Scientist: A lone histidine sits among the loops of this site on our target, reactive intermediate/imine deaminase from Actinomycetes. The target sequence is: MPRQQISTDLAPSPAGPYSQAIAANGFLYTAGQTPHDPATGDTIGTTIEEQTAQTMKNLAAVLGAHGLNFSHVVKATVHLHHPGRDFAGFNAAYAEFVEAPYPARTTVGSFLGDFLVEIDVVAAIP

The binder is a nanobody, numbered sequentially along its chain, and starts as: EVQLVESGGGLVQPGGSLRLSCAASGFTLNIYTWIGWVRRAPGKGEELVARTLYSGVDTYYADSVKGRFTISADISKNTAYLQMNSLRVEDTAVYYCARLAAKRKDDFSFDIWGQGTLVTVSS

Predicted structure:
Amino acid sequence: MPRQQISTDLAPSPAGPYSQAIAANGFLYTAGQTPHDPATGDTIGTTIEEQTAQTMKNLAAVLGAHGLNFSHVVKATVHLHHPGRDFAGFNAAYAEFVEAPYPARTTVGSFLGDFLVEIDVVAAIP
Amino acid sequence: EVQLVESGGGLVQPGGSLRLSCAASGFTLNIYTWIGWVRRAPGKGEELVARTLYSGVDTYYADSVKGRFTISADISKNTAYLQMNSLRVEDTAVYYCARLAAKRKDDFSFDIWGQGTLVTVSS
Repeated sequence: MPRQQISTDLAPSPAGPYSQAIAANGFLYTAGQTPHDPATGDTIGTTIEEQTAQTMKNLAAVLGAHGLNFSHVVKATVHLHHPGRDFAGFNAAYAEFVEAPYPARTTVGSFLGDFLVEIDVVAAIP
Repeated sequence: EVQLVESGGGLVQPGGSLRLSCAASGFTLNIYTWIGWVRRAPGKGEELVARTLYSGVDTYYADSVKGRFTISADISKNTAYLQMNSLRVEDTAVYYCARLAAKRKDDFSFDIWGQGTLVTVSS
């Protein structure tokens, strides 16, 4: 089964041997998206709310490159740099982008260095 | 204040080598940052010599320098480099380090410039 690479200039360019997303077997799998500006690489925002919003916009761009949006997402995996501090703010910002029925979600703490959130998703292709 | 500061220019004979450095301050170069080297020779416009994602993944060289110049980065030092080998008189120019902003694949503008460092290649 051939995999289909998804690429868009509206999300940060891959910074290693990975694709922004791969579609296969009726699903689209994204790389981890981060709160970086697709053009400059700057981290956008200083708060978890601002960085979550940019990360979700970058995910929206990747999904949109294959004609999808967040209503197609079935699984989200969320990494927070400061999970205790930032869980509530993350949820508030994330909630602006998703509607019920919500994706299944894992939210964990991870060391991310100089930014606060990284998210990947799996979407069902209709 | 965001800055890019070049160093390492100087006088060198044809066939020689130099390594230019570009140190960023006031912002962090990260794996998603585009960095490049532009040169301005007397009587000529600007030429993008090399550019790369700071991660090293997506690298371009001008035809005039391919095989002779290598752009690289040291993430731990917030610094990019241009290794210039087999230098020719035609490489004489002021070399500028720049941060690039990508509008789309292979369509860049320059949003932060260094002060430039002079490279003179002569016997």

Colleague: Every structure and binding outcome here comes from computation, with nothing measured. Each step alters the best design so far, the template. The starting nanobody has no reliable placement on the target.

Scientist: How does p.Arg104Asn, in CDR3, rate for affinity: positive, negative or null?

Colleague: Null, by prediction, so the template stays. Neither version settles convincingly on the target, leaving no contacts to compare.

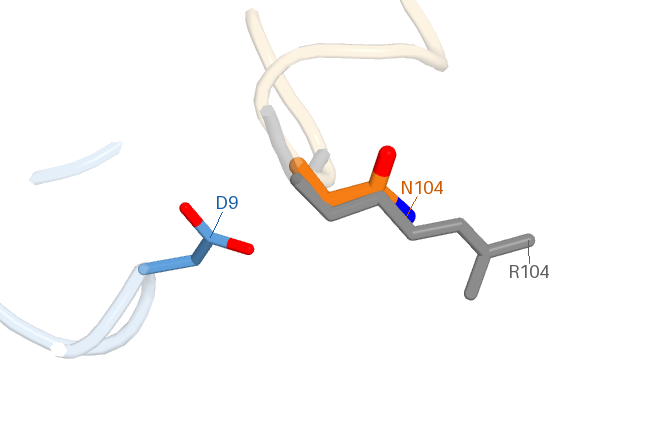
The swap p.Arg104Asn is shown with target Asp9, with the old side chain gray, the new one orange and the target blue. Throughout, dashed lines are the polar contacts of just the one model drawn; the discussion ignores those that don't recur across predictions.

Scientist: Does p.Ala101Arg, also in CDR3, strengthen binding?

Colleague: Yes, predicted binding strengthens, and this becomes the template. The nanobody now takes a credible position, with its Arg101 against target Ala39 and Thr40. A side chain larger than alanine probably gives that loop more surface to rest on.

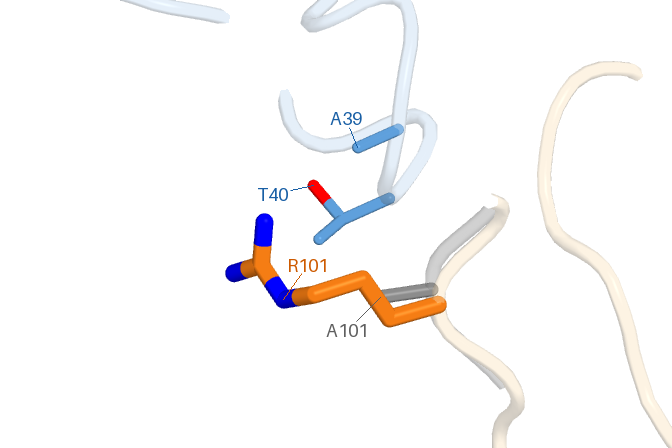
The swap p.Ala101Arg is shown with target Ala39 and Thr40.

Scientist: Is p.Val57Ala, in CDR2, predicted to improve on the template?

Colleague: Yes, and it carries forward. Valine touches target Ala15 and Gly16, whereas alanine keeps only Ala15. The smaller side chain may sit more comfortably beside this loop.

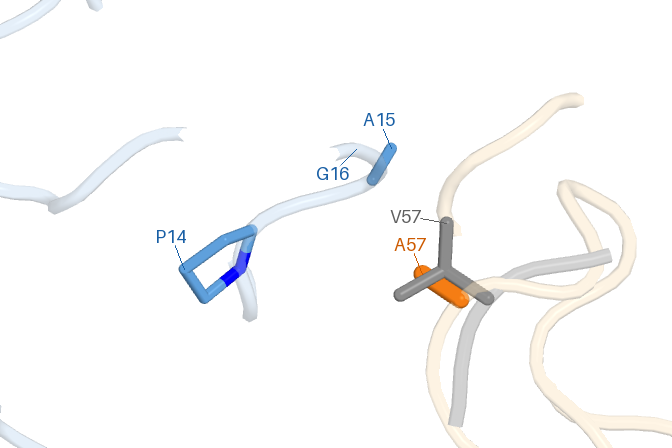
The swap p.Val57Ala appears with target Pro14, Ala15 and Gly16.

Scientist: Rate p.Leu100Ile, in CDR3, for affinity.

Colleague: Strongly negative in the prediction, so leucine stays. It only grazes target Ala39, yet with isoleucine the nanobody can no longer be placed reliably. So slight a contact doesn't explain that; branching nearer the backbone might disturb the shape of CDR3.

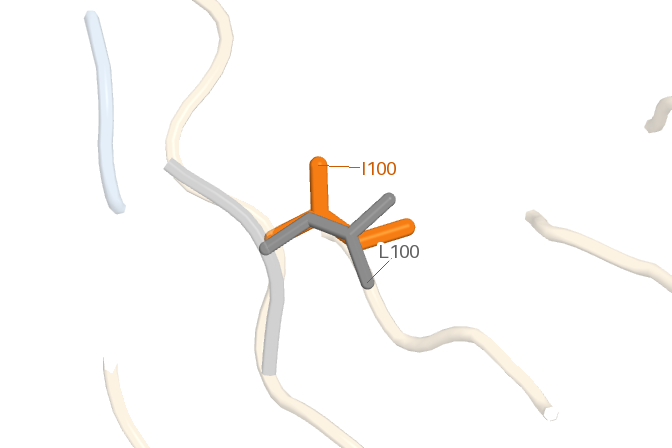
The swap p.Leu100Ile appears with no target residue near enough to draw.

Scientist: Does p.Ala102Lys, further along CDR3, tighten binding?

Colleague: Yes, modelled binding tightens, and lysine joins the template. It preserves alanine's backbone-to-backbone hydrogen bond with target Ala39, adding a salt bridge to target Asp9 and a hydrogen bond to Ser13. Its long, positive side chain seems to reach polar partners that alanine cannot.

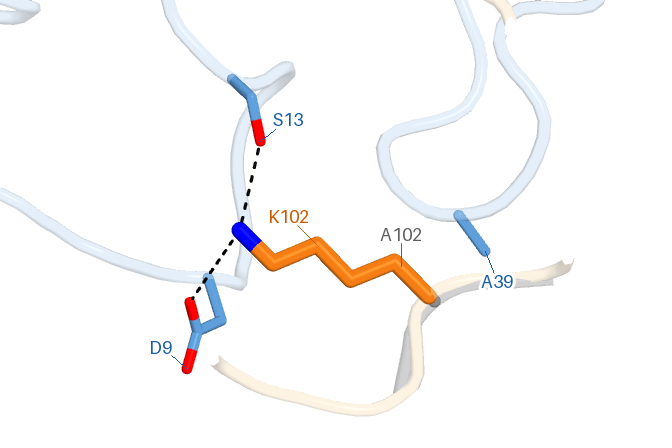
The swap p.Ala102Lys is drawn with target Asp9, Ser13 and Ala39.

Scientist: Is p.Ser55Val, in CDR2, expected to be an improvement?

Colleague: No, a setback, and serine stays. Both residues lie against target Ala15, but serine also hydrogen-bonds to its backbone. Valine has no hydroxyl to offer, which plausibly accounts for the loss.

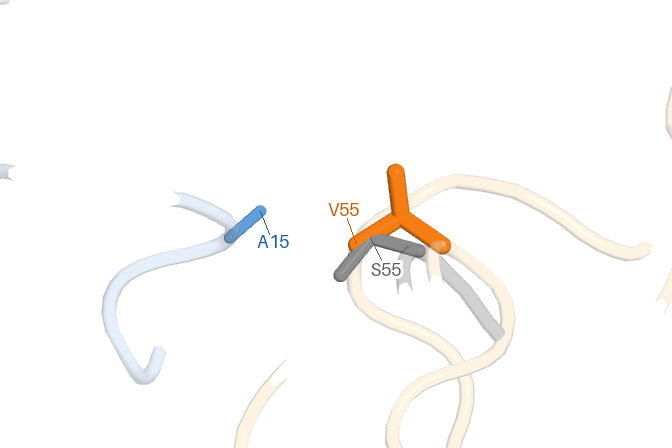
The swap p.Ser55Val is shown with target Ala15.

Scientist: Is p.Ser55Glu positive, negative or null for affinity?

Colleague: Predicted to be strongly negative, so it is dropped. Glutamate loses the hydrogen bond and hardly meets target Ala15, while binder Tyr32 also loses its contact with that alanine. A long, charged side chain probably fits poorly here and unsettles neighbouring packing.

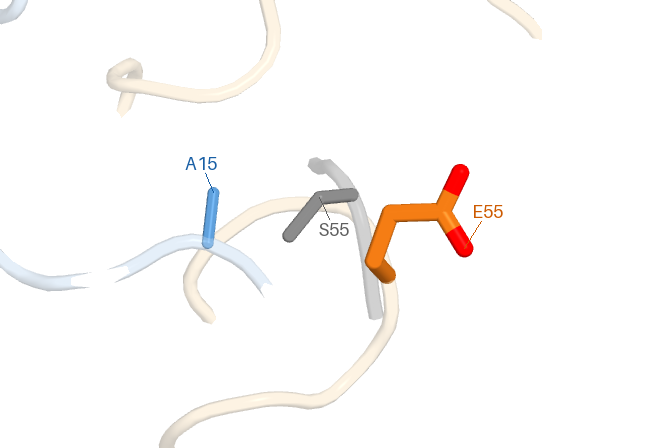
The swap p.Ser55Glu is shown with target Ala15.

Scientist: Do p.Asn30Gln in CDR1 and p.Arg101Val in CDR3 together strengthen binding?

Colleague: No, computed binding stays about the same, and neither is kept. Binder Asn30 hydrogen-bonds to the backbone of target Gly41; glutamine instead bonds to target His36 and Asp114 and leans on His36 and Gly41. Valine retains arginine's packing against target Ala39 and Thr40, hinting that charge is dispensable there, though the swaps could offset each other.

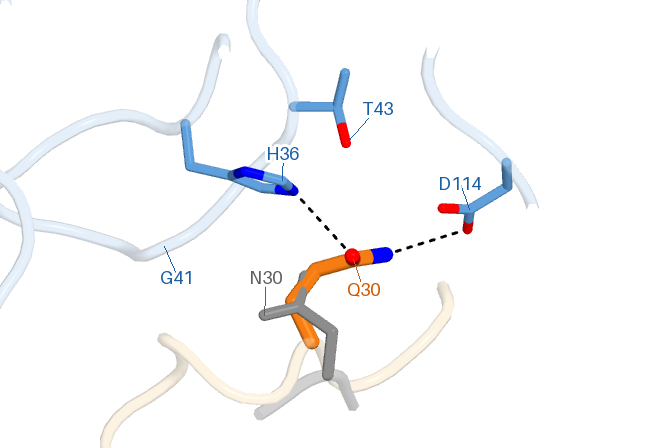
The swap p.Asn30Gln appears with target His36, Gly41, Thr43 and Asp114.

Scientist: Is p.Arg104Asn predicted to improve on the present template?

Colleague: No, they are roughly equal, so arginine remains. Either residue merely brushes target Asp9, suggesting that the positive charge contributes little from this position.

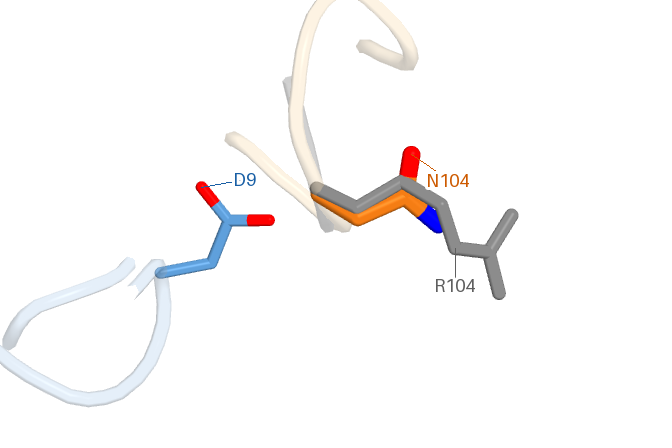
The swap p.Arg104Asn is drawn with target Asp9.

Scientist: How does p.Tyr32Leu, in CDR1, rate for affinity?

Colleague: Negative, by prediction, and the template keeps tyrosine. Its ring rests against target Pro12, Ala15 and His36, while leucine reaches only Pro12 and His36. A broad aromatic face appears better able to span this patch.

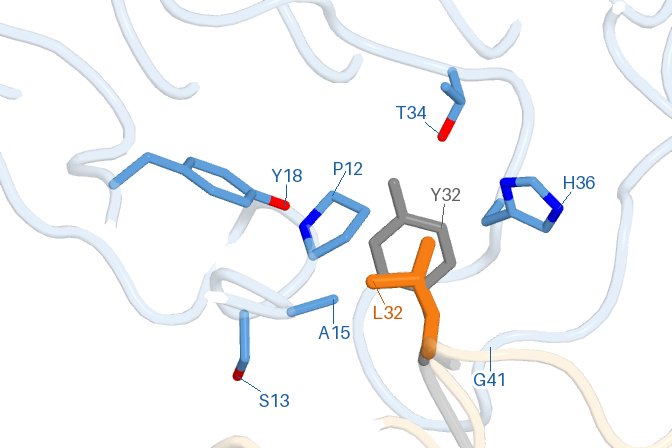
The swap p.Tyr32Leu appears among target residues including Pro12, Ala15 and His36.

Scientist: Does pairing p.Tyr32Phe with p.Lys102Arg strengthen binding?

Colleague: No, expected binding is about level, and the template stands. Phenylalanine keeps tyrosine's packing partners. Arginine keeps lysine's interactions, adding packing against target Asp9 and hydrogen bonds to the target backbone at Asp9, Ala11 and Pro38. Those extra contacts bring the pair no evident advantage.

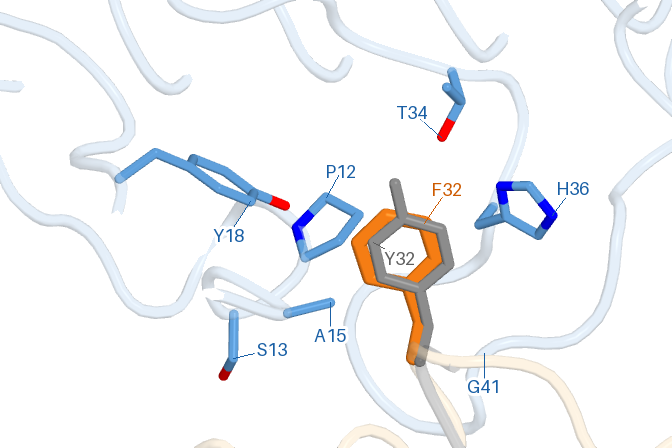
The swap p.Tyr32Phe appears among target residues including Pro12, Ala15 and His36.

Scientist: Is p.Thr33Ser in CDR1, together with p.Tyr54Ala in CDR2, an improvement?

Colleague: Yes, a predicted improvement, and both enter the template. Threonine skims target Thr40, and serine skims Thr40 and Gly41. Neither tyrosine nor alanine at binder position 54 holds a lasting target contact. The contacts don't explain the gain, and neither swap can be credited alone.

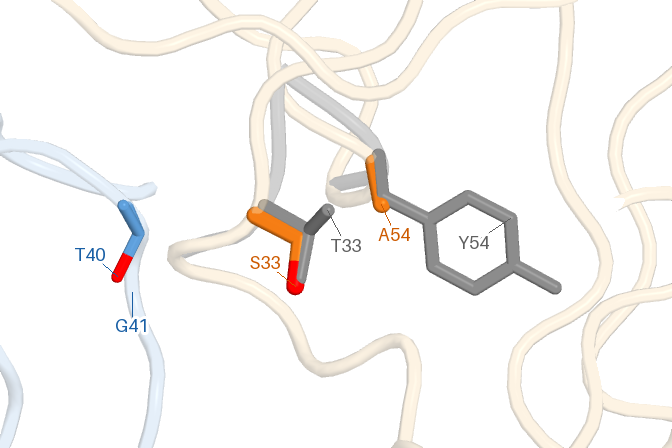
The swaps p.Thr33Ser and p.Tyr54Ala are shown with target Thr40 and Gly41.

Scientist: Rate p.Arg99Ser, in CDR3, for affinity.

Colleague: Negative, as modelled, so arginine stays. It lies against target Thr40 and forms a salt bridge with Asp42, whereas serine makes no stable contact, presumably lacking the reach and charge. Elsewhere, binder Arg101 loses its packing with target Ala39, and binder Tyr32 picks up target Gly41.

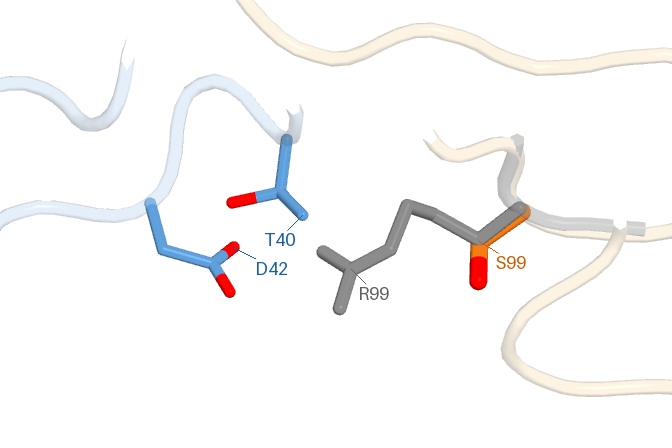
The swap p.Arg99Ser is drawn with target Thr40 and Asp42.

Scientist: Does p.Tyr32Phe alone strengthen binding?

Colleague: No, predicted binding is much the same, and this step leaves the template unchanged. Both rings meet target Pro12, Ala15 and His36. Taken with the leucine result, that suggests the ring matters more than the hydroxyl.

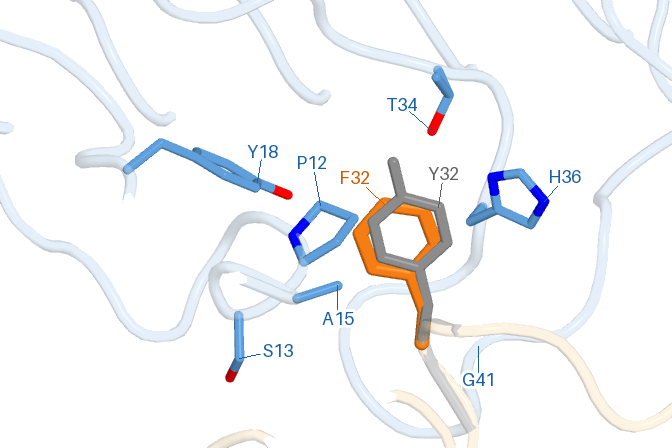
The swap p.Tyr32Phe is drawn with target residues including Pro12, Ala15 and His36.

Scientist: Are p.Arg99Gln and p.Arg104Lys together expected to beat the template?

Colleague: No, they fall behind it and are dropped. Glutamine hydrogen-bonds to target Asp42 but gives up the salt bridge and the packing against Thr40. Lysine, like arginine, only grazes target Asp9. Binder Tyr32 also trades target Pro12 for Gly41. The lost salt bridge is a plausible cause, though this step doesn't isolate it.

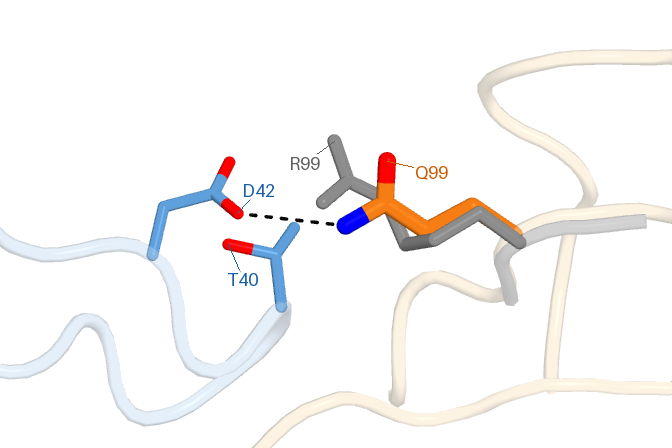
The swap p.Arg99Gln appears with target Thr40 and Asp42.

Scientist: Is p.Arg104Lys alone positive, negative or null for affinity?

Colleague: Null is the prediction, so the template holds. Contact with target Asp9 is marginal before and after. That points to p.Arg99Gln as the likely source of the previous step's loss.

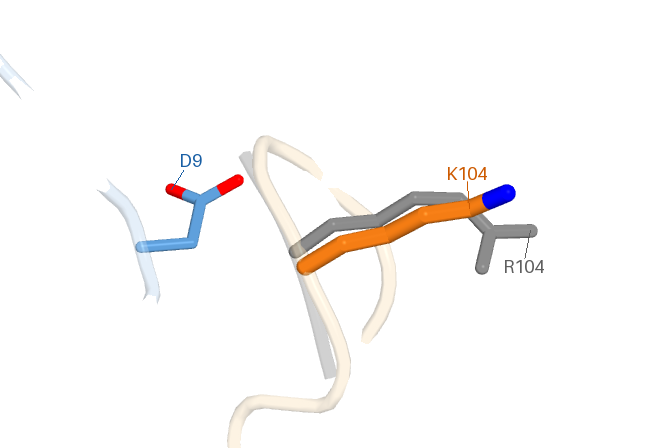
The swap p.Arg104Lys is shown with target Asp9.

Scientist: Which design comes out best overall?

Colleague: The one carrying p.Thr33Ser, p.Tyr54Ala, p.Val57Ala, p.Ala101Arg and p.Ala102Lys. It ranks far above the start in the predictions, with moderate confidence in its modelled interface. Its sequence is: EVQLVESGGGLVQPGGSLRLSCAASGFTLNIYSWIGWVRRAPGKGEELVARTLASGADTYYADSVKGRFTISADISKNTAYLQMNSLRVEDTAVYYCARLRKKRKDDFSFDIWGQGTLVTVSS

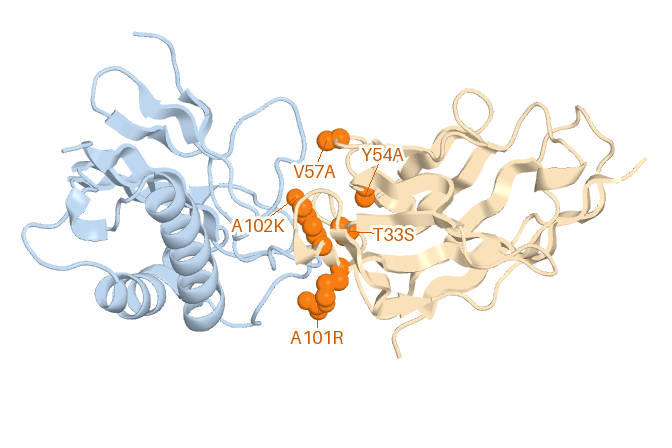
The whole final complex shows the target in pale blue and the binder in pale orange, with side chains that differ from the start as orange spheres.

Scientist: What does this target want from a binder?

Colleague: In CDR3, the predictions favor long, positive side chains that reach the target's aspartates: binder Arg99 for target Asp42, and binder Lys102, or perhaps arginine, for target Asp9 and nearby Ser13. Binder position 101 seems to need more bulk than alanine against target Ala39 and Thr40.

Around target Ala15, they favor an aromatic ring at binder position 32, a hydrogen-bonding serine at 55 and alanine over valine at 57. Binder Ser33 and Ala54 are supported only as a pair. Binder Asn30, Ile31, Leu53 and Lys105 also contact the target, but no step isolates their contributions.

The predictions disfavor serine or glutamine at binder position 99, leucine at 32 and valine at 55, and most strongly glutamate at 55 and isoleucine at 100. Position 104 is more forgiving, accepting arginine, lysine or asparagine about equally.